The target was an SRPBCC family protein from bacteria: MAYIRESTHIDVTPAAAWDALRDWGALHTRLAAGFVTDTALDQGDRVVTFCDGSVVRERLVSCDEDAQRLAWSIVDGPYMHHHASAQVSDDGHGATVFVWIADVLPGTLAERTAQMMRLGIEAVRRTLDTADRVVDTR

The starting binder was a nanobody, numbered sequentially along its chain: EVQLVESGGGLVQPGGSLRLSCAASGYTTDDYESGWYRQAPGKGREFVAAIDSDGDTYYADSVKGRFTISRDNSKNTVYLQMNSLRAEDTAVYYCAALEENSFILWYWGQGTQVTVSS

This is the structural model for those sequences.
């Protein structure tokens, strides 16, 4: 059993962060540029290529506009079970707290998954902060 | 290019033993985590055992105490010793390898059938 939680602060509105997060096929451009190098849609799944050459198929589980929460699963590779979510919320000052949670089996994959998520959430922060700074929407 | 070839499967009676082998080629370093997974008809793939690059081993609860994973780096081969076999161990067994410096890049063998039947 492995539960993983990563979070970061992003200096954009929750609405702007959510708009990027919810855009299922734009992961490599709008959400996690550089960390994800390609995203291809295939029958509702996204086939995601990471910067290390890894490729996974991700299946959308839910997109909750009210909660600003996206949930998906990696449905191939070595996971016996993978479920993940990302949720954005107001930090109390009009900027964003971005929370990424995953539950994985077998537990031997937990440290690798956590390391991937730490790198990924930093890429999310950079991608969204860079996009907002061009416009200066603070 | 990494290639994995499993061998050692077959038909065995309950309580018997088998040793599976996974011969690897195309490795550029010794820095691979190796593992065994199995898939019974109509079921999803199940984790069985893993050995990491430091030699630490991990087992699914269903096989702990009965199965032993080991590695011979001089032969680039990973073994699964299966003792006290039960009917529910019947499955196709797949060898898998994960590159240490990759997040989730896996290589899979073609599988070897293990059948436990009286």
């Amino acid at each position: 059993m492995a539960y993983i939680r990563e979070s970061t602060h992003i200096d954009v509105t929750p609405a702007a962060a959510w708009d990027a997060l919810r855009d299922w096929g734009a992961l490599h451009t709008r959400l996690a540029a550089g960390f994800v190098t390609d995203t291809a849609l295939d029958q509702g799944d996204r086939v995601v290529t990471f910067c290390d050459g890894s490729v996974v198929r991700e299946r959308l589980v839910s997109c909750d506009e009210d909660a600003q929460r996206l949930a998906w699963s990696i449905v191939d590779g070595p996971y016996m079970h993978h479920h993940a979510s990302a949720q954005v919320s107001d930090d109390g000052h009009g900027a964003t707290v971005f929370v990424w949670i995953a539950d994985v089996l077998p537990g031997t994959l937990a440290e690798r998954t956590a390391q991937m998520m730490r790198l990924g959430i930093e890429a999310v922060r950079r991608t969204l902060d860079t996009a907002d700074r061009v416009v200066d929407t603070r | 290019e990494v290639q994995l070839v499993e061998s050692g499967g077959g038909l065995v009676q309950p309580g018997g033993s088998l040793r599976l082998s996974c011969a690897a080629s195309g490795y550029t370093t010794d820095d691979y985590e190796s593992g065994w997974y199995r898939q019974a008809p109509g079921k999803g793939r199940e984790f069985v055992a893993a050995i990491d690059s430091d030699g630490d081993t991990y087992y699914a609860d269903s096989v702990k105490g009965r199965f032993t994973i080991s590695r011979d780096n001089s032969k680039n081969t990973v073994y699964l010793q299966m003792n006290s076999l039960r009917a529910e161990d019947t499955a196709v067994y797949y060898c898998a390898a994960l590159e240490e410096n990759s997040f989730i890049l896996w290589y899979w063998g073609q599988g070897t059938q293990v059948t436990v039947s009286s």

All structures and binding outcomes here were computed, not measured.

## Variant 1: L98D/E100D

In the binder's CDR3, L98 rested against target R112, which E100 only grazed. L98D/E100D was predicted to leave the binder holding the target far less tightly. No reliable binding pose emerged. Although aspartate can pair with arginine, the nonpolar surface of leucine may have mattered more here.

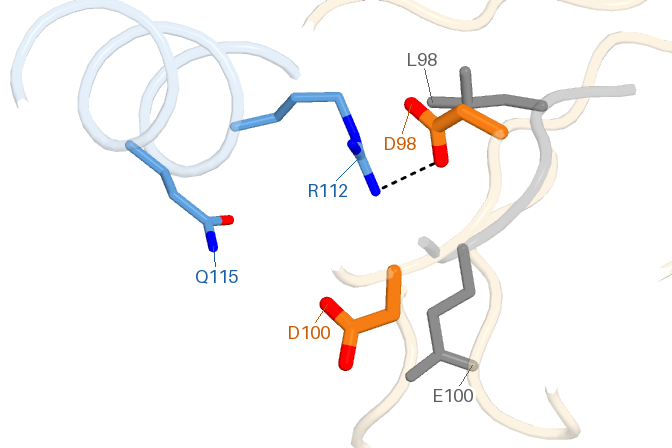
L98D/E100D near target R112 and Q115, with old side chains gray, new ones orange and target residues blue. Each close-up shows one of several predicted models, with close polar atoms joined by dashes; the description keeps to bonds found in a majority of the models.

## Variant 2: Y58D/L105I

Y58 in CDR2 lay against target T108, and the backbone of L105 in CDR3 hydrogen-bonded to target S54. Y58D/L105I was expected to raise affinity greatly and became the parent sequence.

D58 met target P106 and hydrogen-bonded to the backbone of G107, while I105 packed against target G53 and S54. Binder A50 and D52 gained contacts with target P106 and T108, respectively, and binder W108 left target P78. The smaller aspartate may have let CDR2 settle closer, though neither substitution was tested alone.

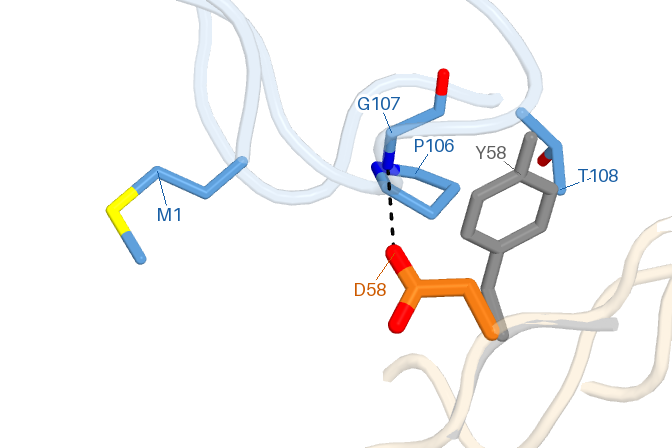
Y58D near target P106, G107 and T108, with the old binder laid onto the new pose.

## Variant 3: E33D/L98E

E33 in CDR1 formed a salt bridge with target R112, the arginine that binder L98 also touched. Against the target, E33D/L98E performed far worse than the parent sequence in the predictions. The complex could not be modelled with confidence. Aspartate may have been too short for the bridge, and glutamate too polar to replace leucine.

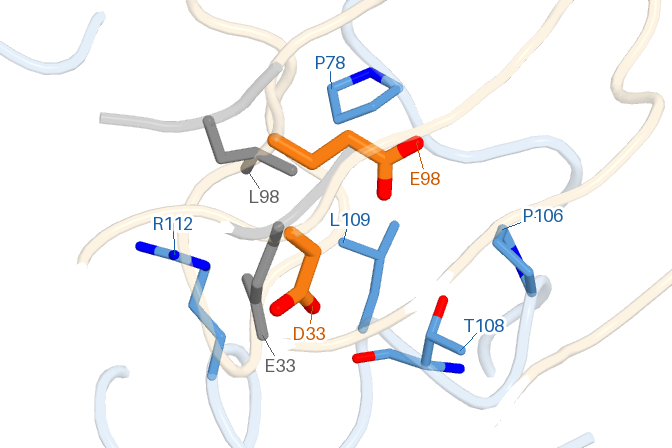
E33D/L98E laid onto the earlier pose, near target P78, L109 and R112.

## Variant 4: E33W

E33W alone exchanged the binder's salt-bridging partner of target R112 for a large aromatic ring. The variant was predicted to bind much less tightly and yielded no dependable pose. In this parent sequence, the ring apparently could not make up for the lost charge pair.

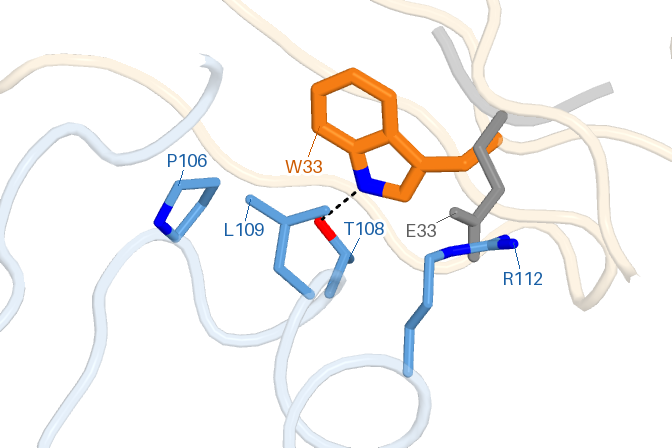
E33W near target P106, T108, L109 and R112.

## Variant 5: W106I

W106 in CDR3 covered target D76, G77 and P78. W106I was expected to lower affinity. Isoleucine reached only P78. Binder E33 gained contacts with target T108, but A50 lost target P106, and F103 gave up target F35 and C51 while gaining S54. The cost may have come partly from this rearrangement.

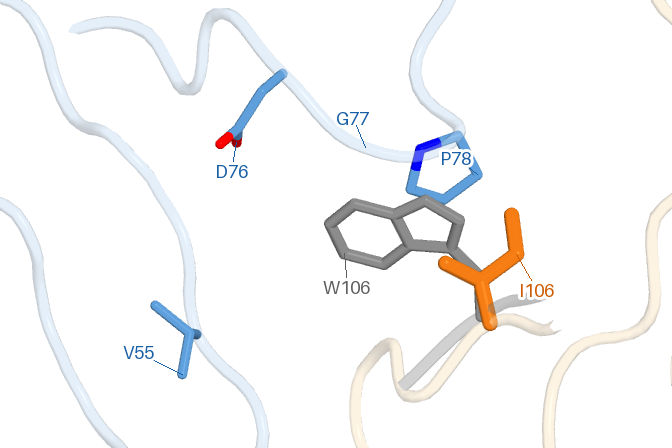
W106I beside target D76, G77 and P78.

## Variant 6: T57L/L98G/F103G

T57 in CDR2 brushed target T108, and L98 leaned on target R112. F103 in CDR3 nestled among target F35, F50, C51, D52, M116 and L119, with a backbone hydrogen bond to D52. In the modelling, T57L/L98G/F103G fared far worse than the parent sequence, with no convincing pose. The glycines probably removed important hydrophobic packing and loosened the loop.

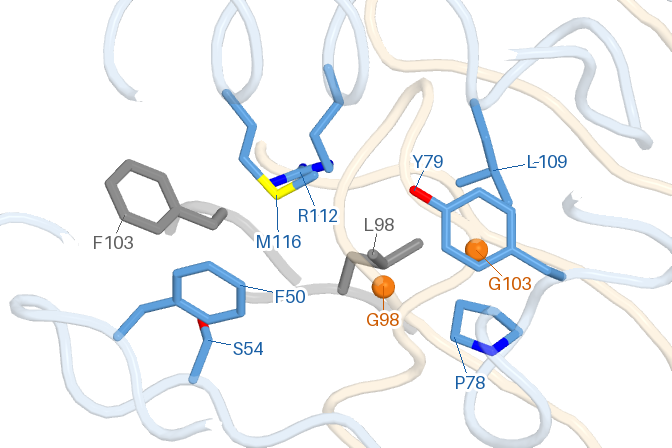
L98G/F103G laid onto the earlier pose, near target F50, R112 and M116.

## Variant 7: L98F/E99Y

Both CDR3 residues engaged target R112, L98 through packing and E99 through a backbone hydrogen bond. L98F/E99Y left the binder with a far weaker predicted grip. Its placement on the target was uncertain. Two aromatic rings may have crowded the arginine or reshaped the loop.

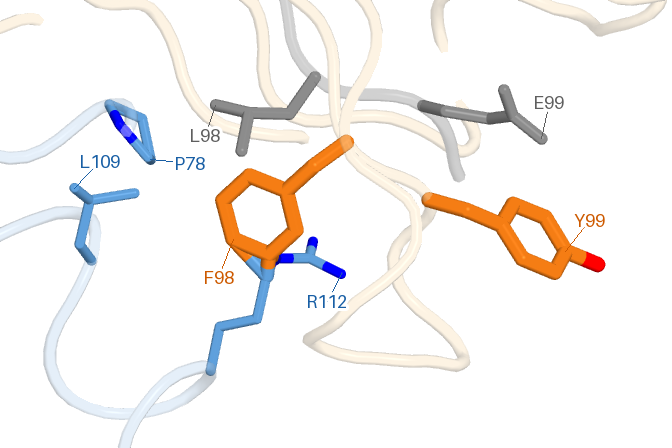
L98F/E99Y near target P78, L109 and R112.

## Variant 8: I104N

I104 in CDR3 packed against target P78 and Y79, and its backbone hydrogen-bonded to target S54. I104N was expected to reduce affinity. Asparagine kept that bond but touched target V56 instead of the two rings, and binder E99 lost its bond to target R112. A polar amide was probably a poor match for this largely nonpolar patch.

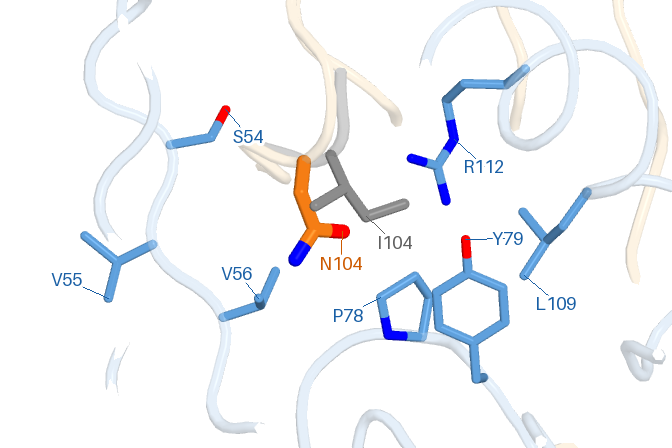
I104N among target S54, V56, P78 and Y79.

## Variant 9: S102R/F103R/I104P

In CDR3, the S102 backbone bonded to target R112, F103 occupied the pocket around target F35 and F50, and I104 contacted target S54, P78 and Y79. S102R/F103R/I104P was predicted to perform far worse than the parent sequence. No trustworthy pose was found. Plausible causes included positive charge near R112, a charge in the hydrophobic pocket, and proline's lack of a backbone NH.

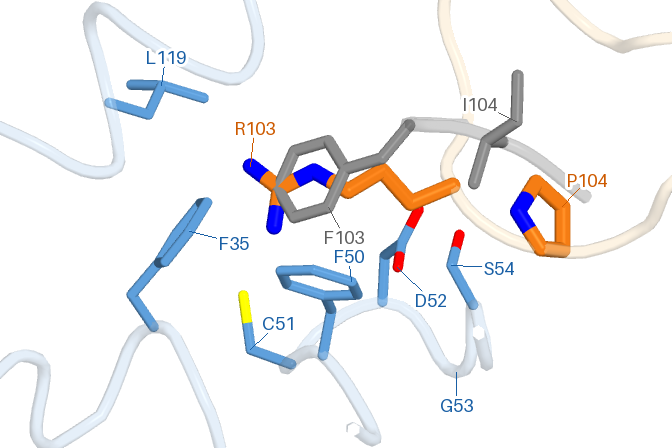
F103R/I104P laid onto the earlier pose, near target F35, F50, D52 and S54.

## Variant 10: A50H/D54R

In CDR2, A50 touched target P106 and T108, while D54 sat near the like charge of target E111. A50H/D54R was predicted to make binding much looser.

H50 added packing with target L109 and a hydrogen bond to T108, but R54 found no lasting partner. Binder D58 gained target T108 as binder D52 lost it, and I104 gained target V56 but lost its bond to S54. Histidine's bulk may have displaced the binder, though the contacts did not explain so large a drop.

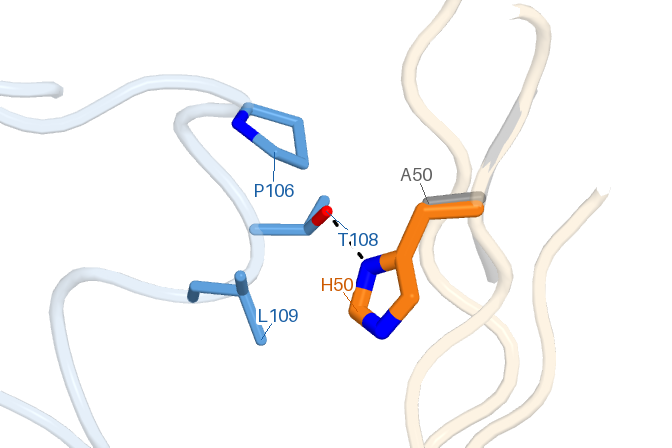
A50H against target P106, T108 and L109.

## Variant 11: D58Q/L98G/S102T

Binder D58 contacted target P106 and G107, while L98 and the S102 backbone held target R112. D58Q/L98G/S102T was expected to lower affinity sharply. The model gave no reliable arrangement, perhaps because both sites were disturbed at once.

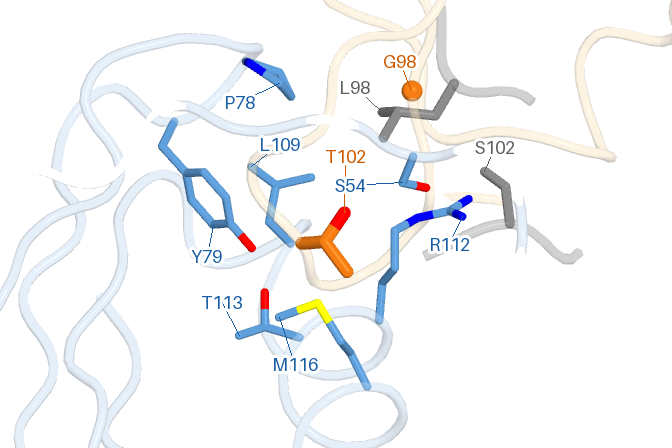
L98G/S102T laid onto the earlier pose, near target P78, L109 and R112.

## Variant 12: E33Q/W106S

Binder E33 paired with target R112, and binder W106 lay across target D76, G77 and P78. The computed performance of E33Q/W106S fell far below that of the parent sequence.

Q33 packed against and hydrogen-bonded to target T108, while S106 made no consistent contact. Binder E100 took over the salt bridge and I104 gained target V56, but A50 lost target P106. Serine was probably too small and polar to cover P78, although the neutral Q33 may also have contributed.

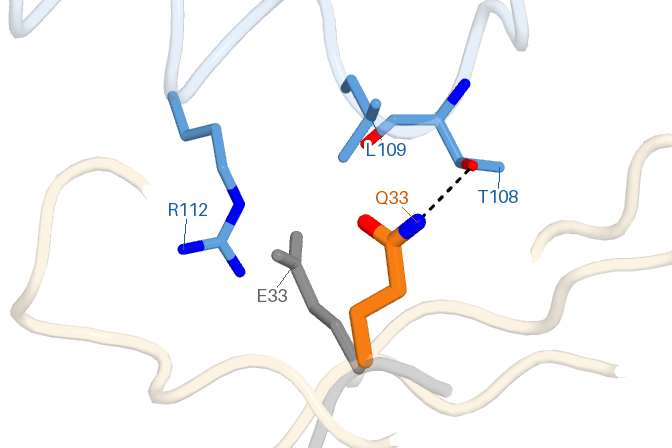
E33Q near target T108, L109 and R112.

## Variant 13: D30S/E33W/I104L

D30 in CDR1 had no regular target partner, E33 bridged to target R112, and I104 met target S54, P78 and Y79. D30S/E33W/I104L was predicted to bind more tightly and became the parent sequence.

S30 remained free. W33 packed against target P78, T108 and L109 and hydrogen-bonded to T108. L104 kept isoleucine's contacts and added target V56 and M116. Binder D58 gained packing and hydrogen bonds with target T108, while A50 lost P106 and T108. Since E33W alone had been unfavorable, the ring apparently depended on one or both accompanying substitutions.

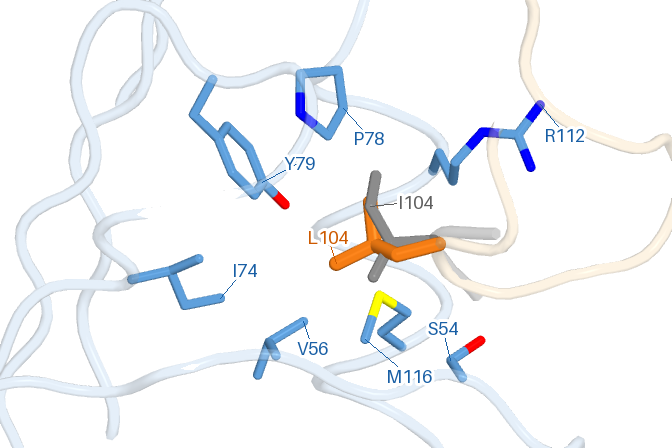
I104L among target V56, P78, Y79 and M116.

## Variant 14: F103W

Binder F103 filled the pocket lined by target F35, F50, C51, D52, M116 and L119. F103W was expected to decrease affinity. Tryptophan kept all these partners and the backbone bond to D52, so the contacts offered no explanation. The larger ring may have fitted less comfortably.

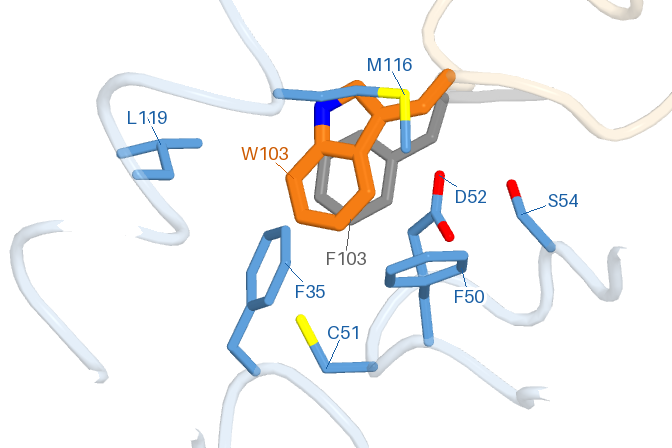
F103W among target F35, F50, M116 and L119.

## Variant 15: S102P/F103E

The binder's S102 backbone bonded to target R112, next to the pocket-filling F103. Against the target, S102P/F103E was modelled as far worse than the parent sequence. No credible pose resulted. Proline may have distorted the loop, and glutamate would have brought negative charge into a hydrophobic pocket beside target D52.

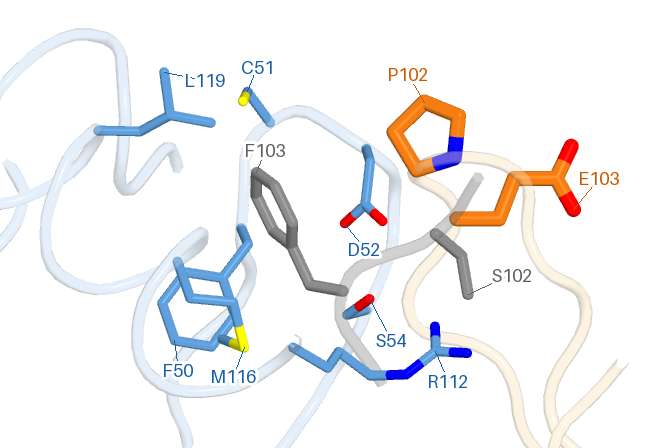
S102P/F103E laid onto the earlier pose, near target F50, D52 and R112.

## Variant 16: W106I

Binder W106 now touched target G77 and P78. On this parent sequence, W106I was predicted to tighten binding, and it was carried forward.

I106 retained P78, and binder I105 gained a backbone hydrogen bond to target S54. The same substitution had been unfavorable in variant 5. With binder W33 now also covering P78 and L104 packing more widely, the loop may have been able to benefit from a smaller side chain.

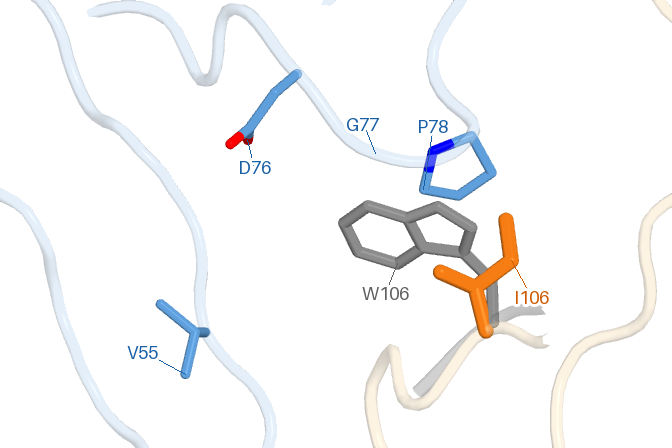
W106I beside target G77 and P78.

## Variant 17: W33Y

Binder W33 lay against target P78, T108 and L109, with a hydrogen bond to T108. W33Y was expected to lower affinity. Tyrosine preserved the T108 and L109 contacts but lost P78, suggesting that a single ring could not span the site.

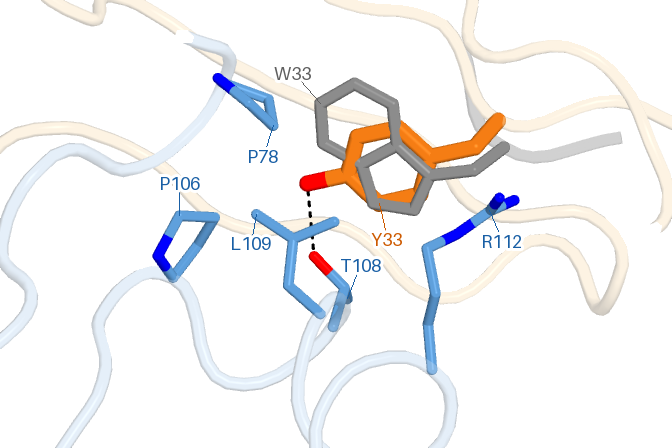
W33Y near target P78, T108 and L109.

## Variant 18: T57L

T57 in CDR2 only skimmed target T108. T57L was predicted to perform on par with the parent sequence and was not kept. Leucine made equally little contact, so this position probably contributed little.

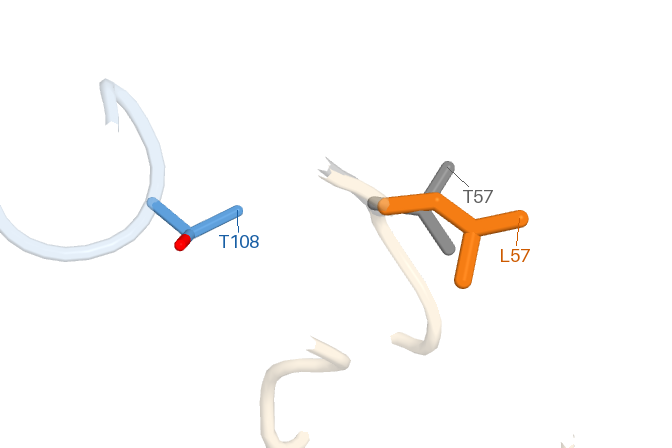
T57L near target T108.

## What the predictions favored

The best design was variant 16, which carried D30S/E33W/Y58D/I104L/L105I/W106I. It had a confidently modelled interface and far better predicted binding than the starting nanobody.

Its sequence was: EVQLVESGGGLVQPGGSLRLSCAASGYTTSDYWSGWYRQAPGKGREFVAAIDSDGDTDYADSVKGRFTISRDNSKNTVYLQMNSLRAEDTAVYYCAALEENSFLIIYWGQGTQVTVSS

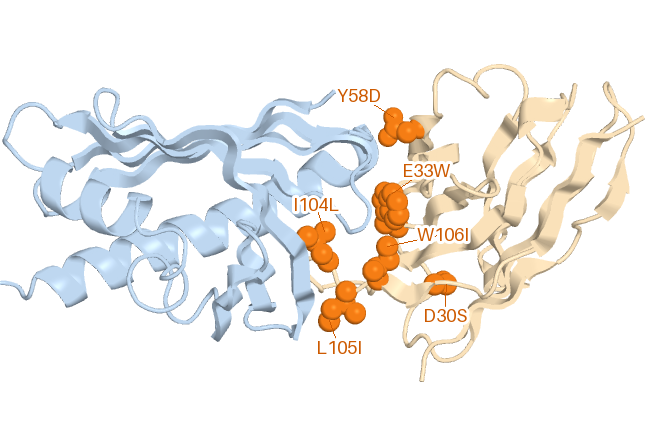
The final complex, with the target pale blue, the binder pale orange and side chains that differ from the start as orange spheres.

The predictions favored a hydrophobic CDR3 secured by backbone hydrogen bonds to target D52, S54 and R112. Phenylalanine at binder position 103 suited the pocket around target F35, F50, M116 and L119 better than tryptophan. Position 104 called for an aliphatic side chain against target P78 and Y79. Position 98 did best as leucine against target R112, although it was never changed alone.

Around target P106 to L109, the favored binder residues were D58, a short hydrogen-bonding side chain, and W33, a broad ring that also reached P78. Both W33 and I106 depended on the surrounding sequence, so a substitution rejected once could merit another try. Framework Y37 and F47, never varied, supported the interface at target P78 and at M80 and P106, respectively.

The predictions argued against variants with charge or glycine at binder positions 98 and 103, proline at 102 or 104, asparagine at 104, serine at 106, or the bulkier A50H/D54R pair. Most of these warnings came from combined substitutions and could not be assigned to one residue.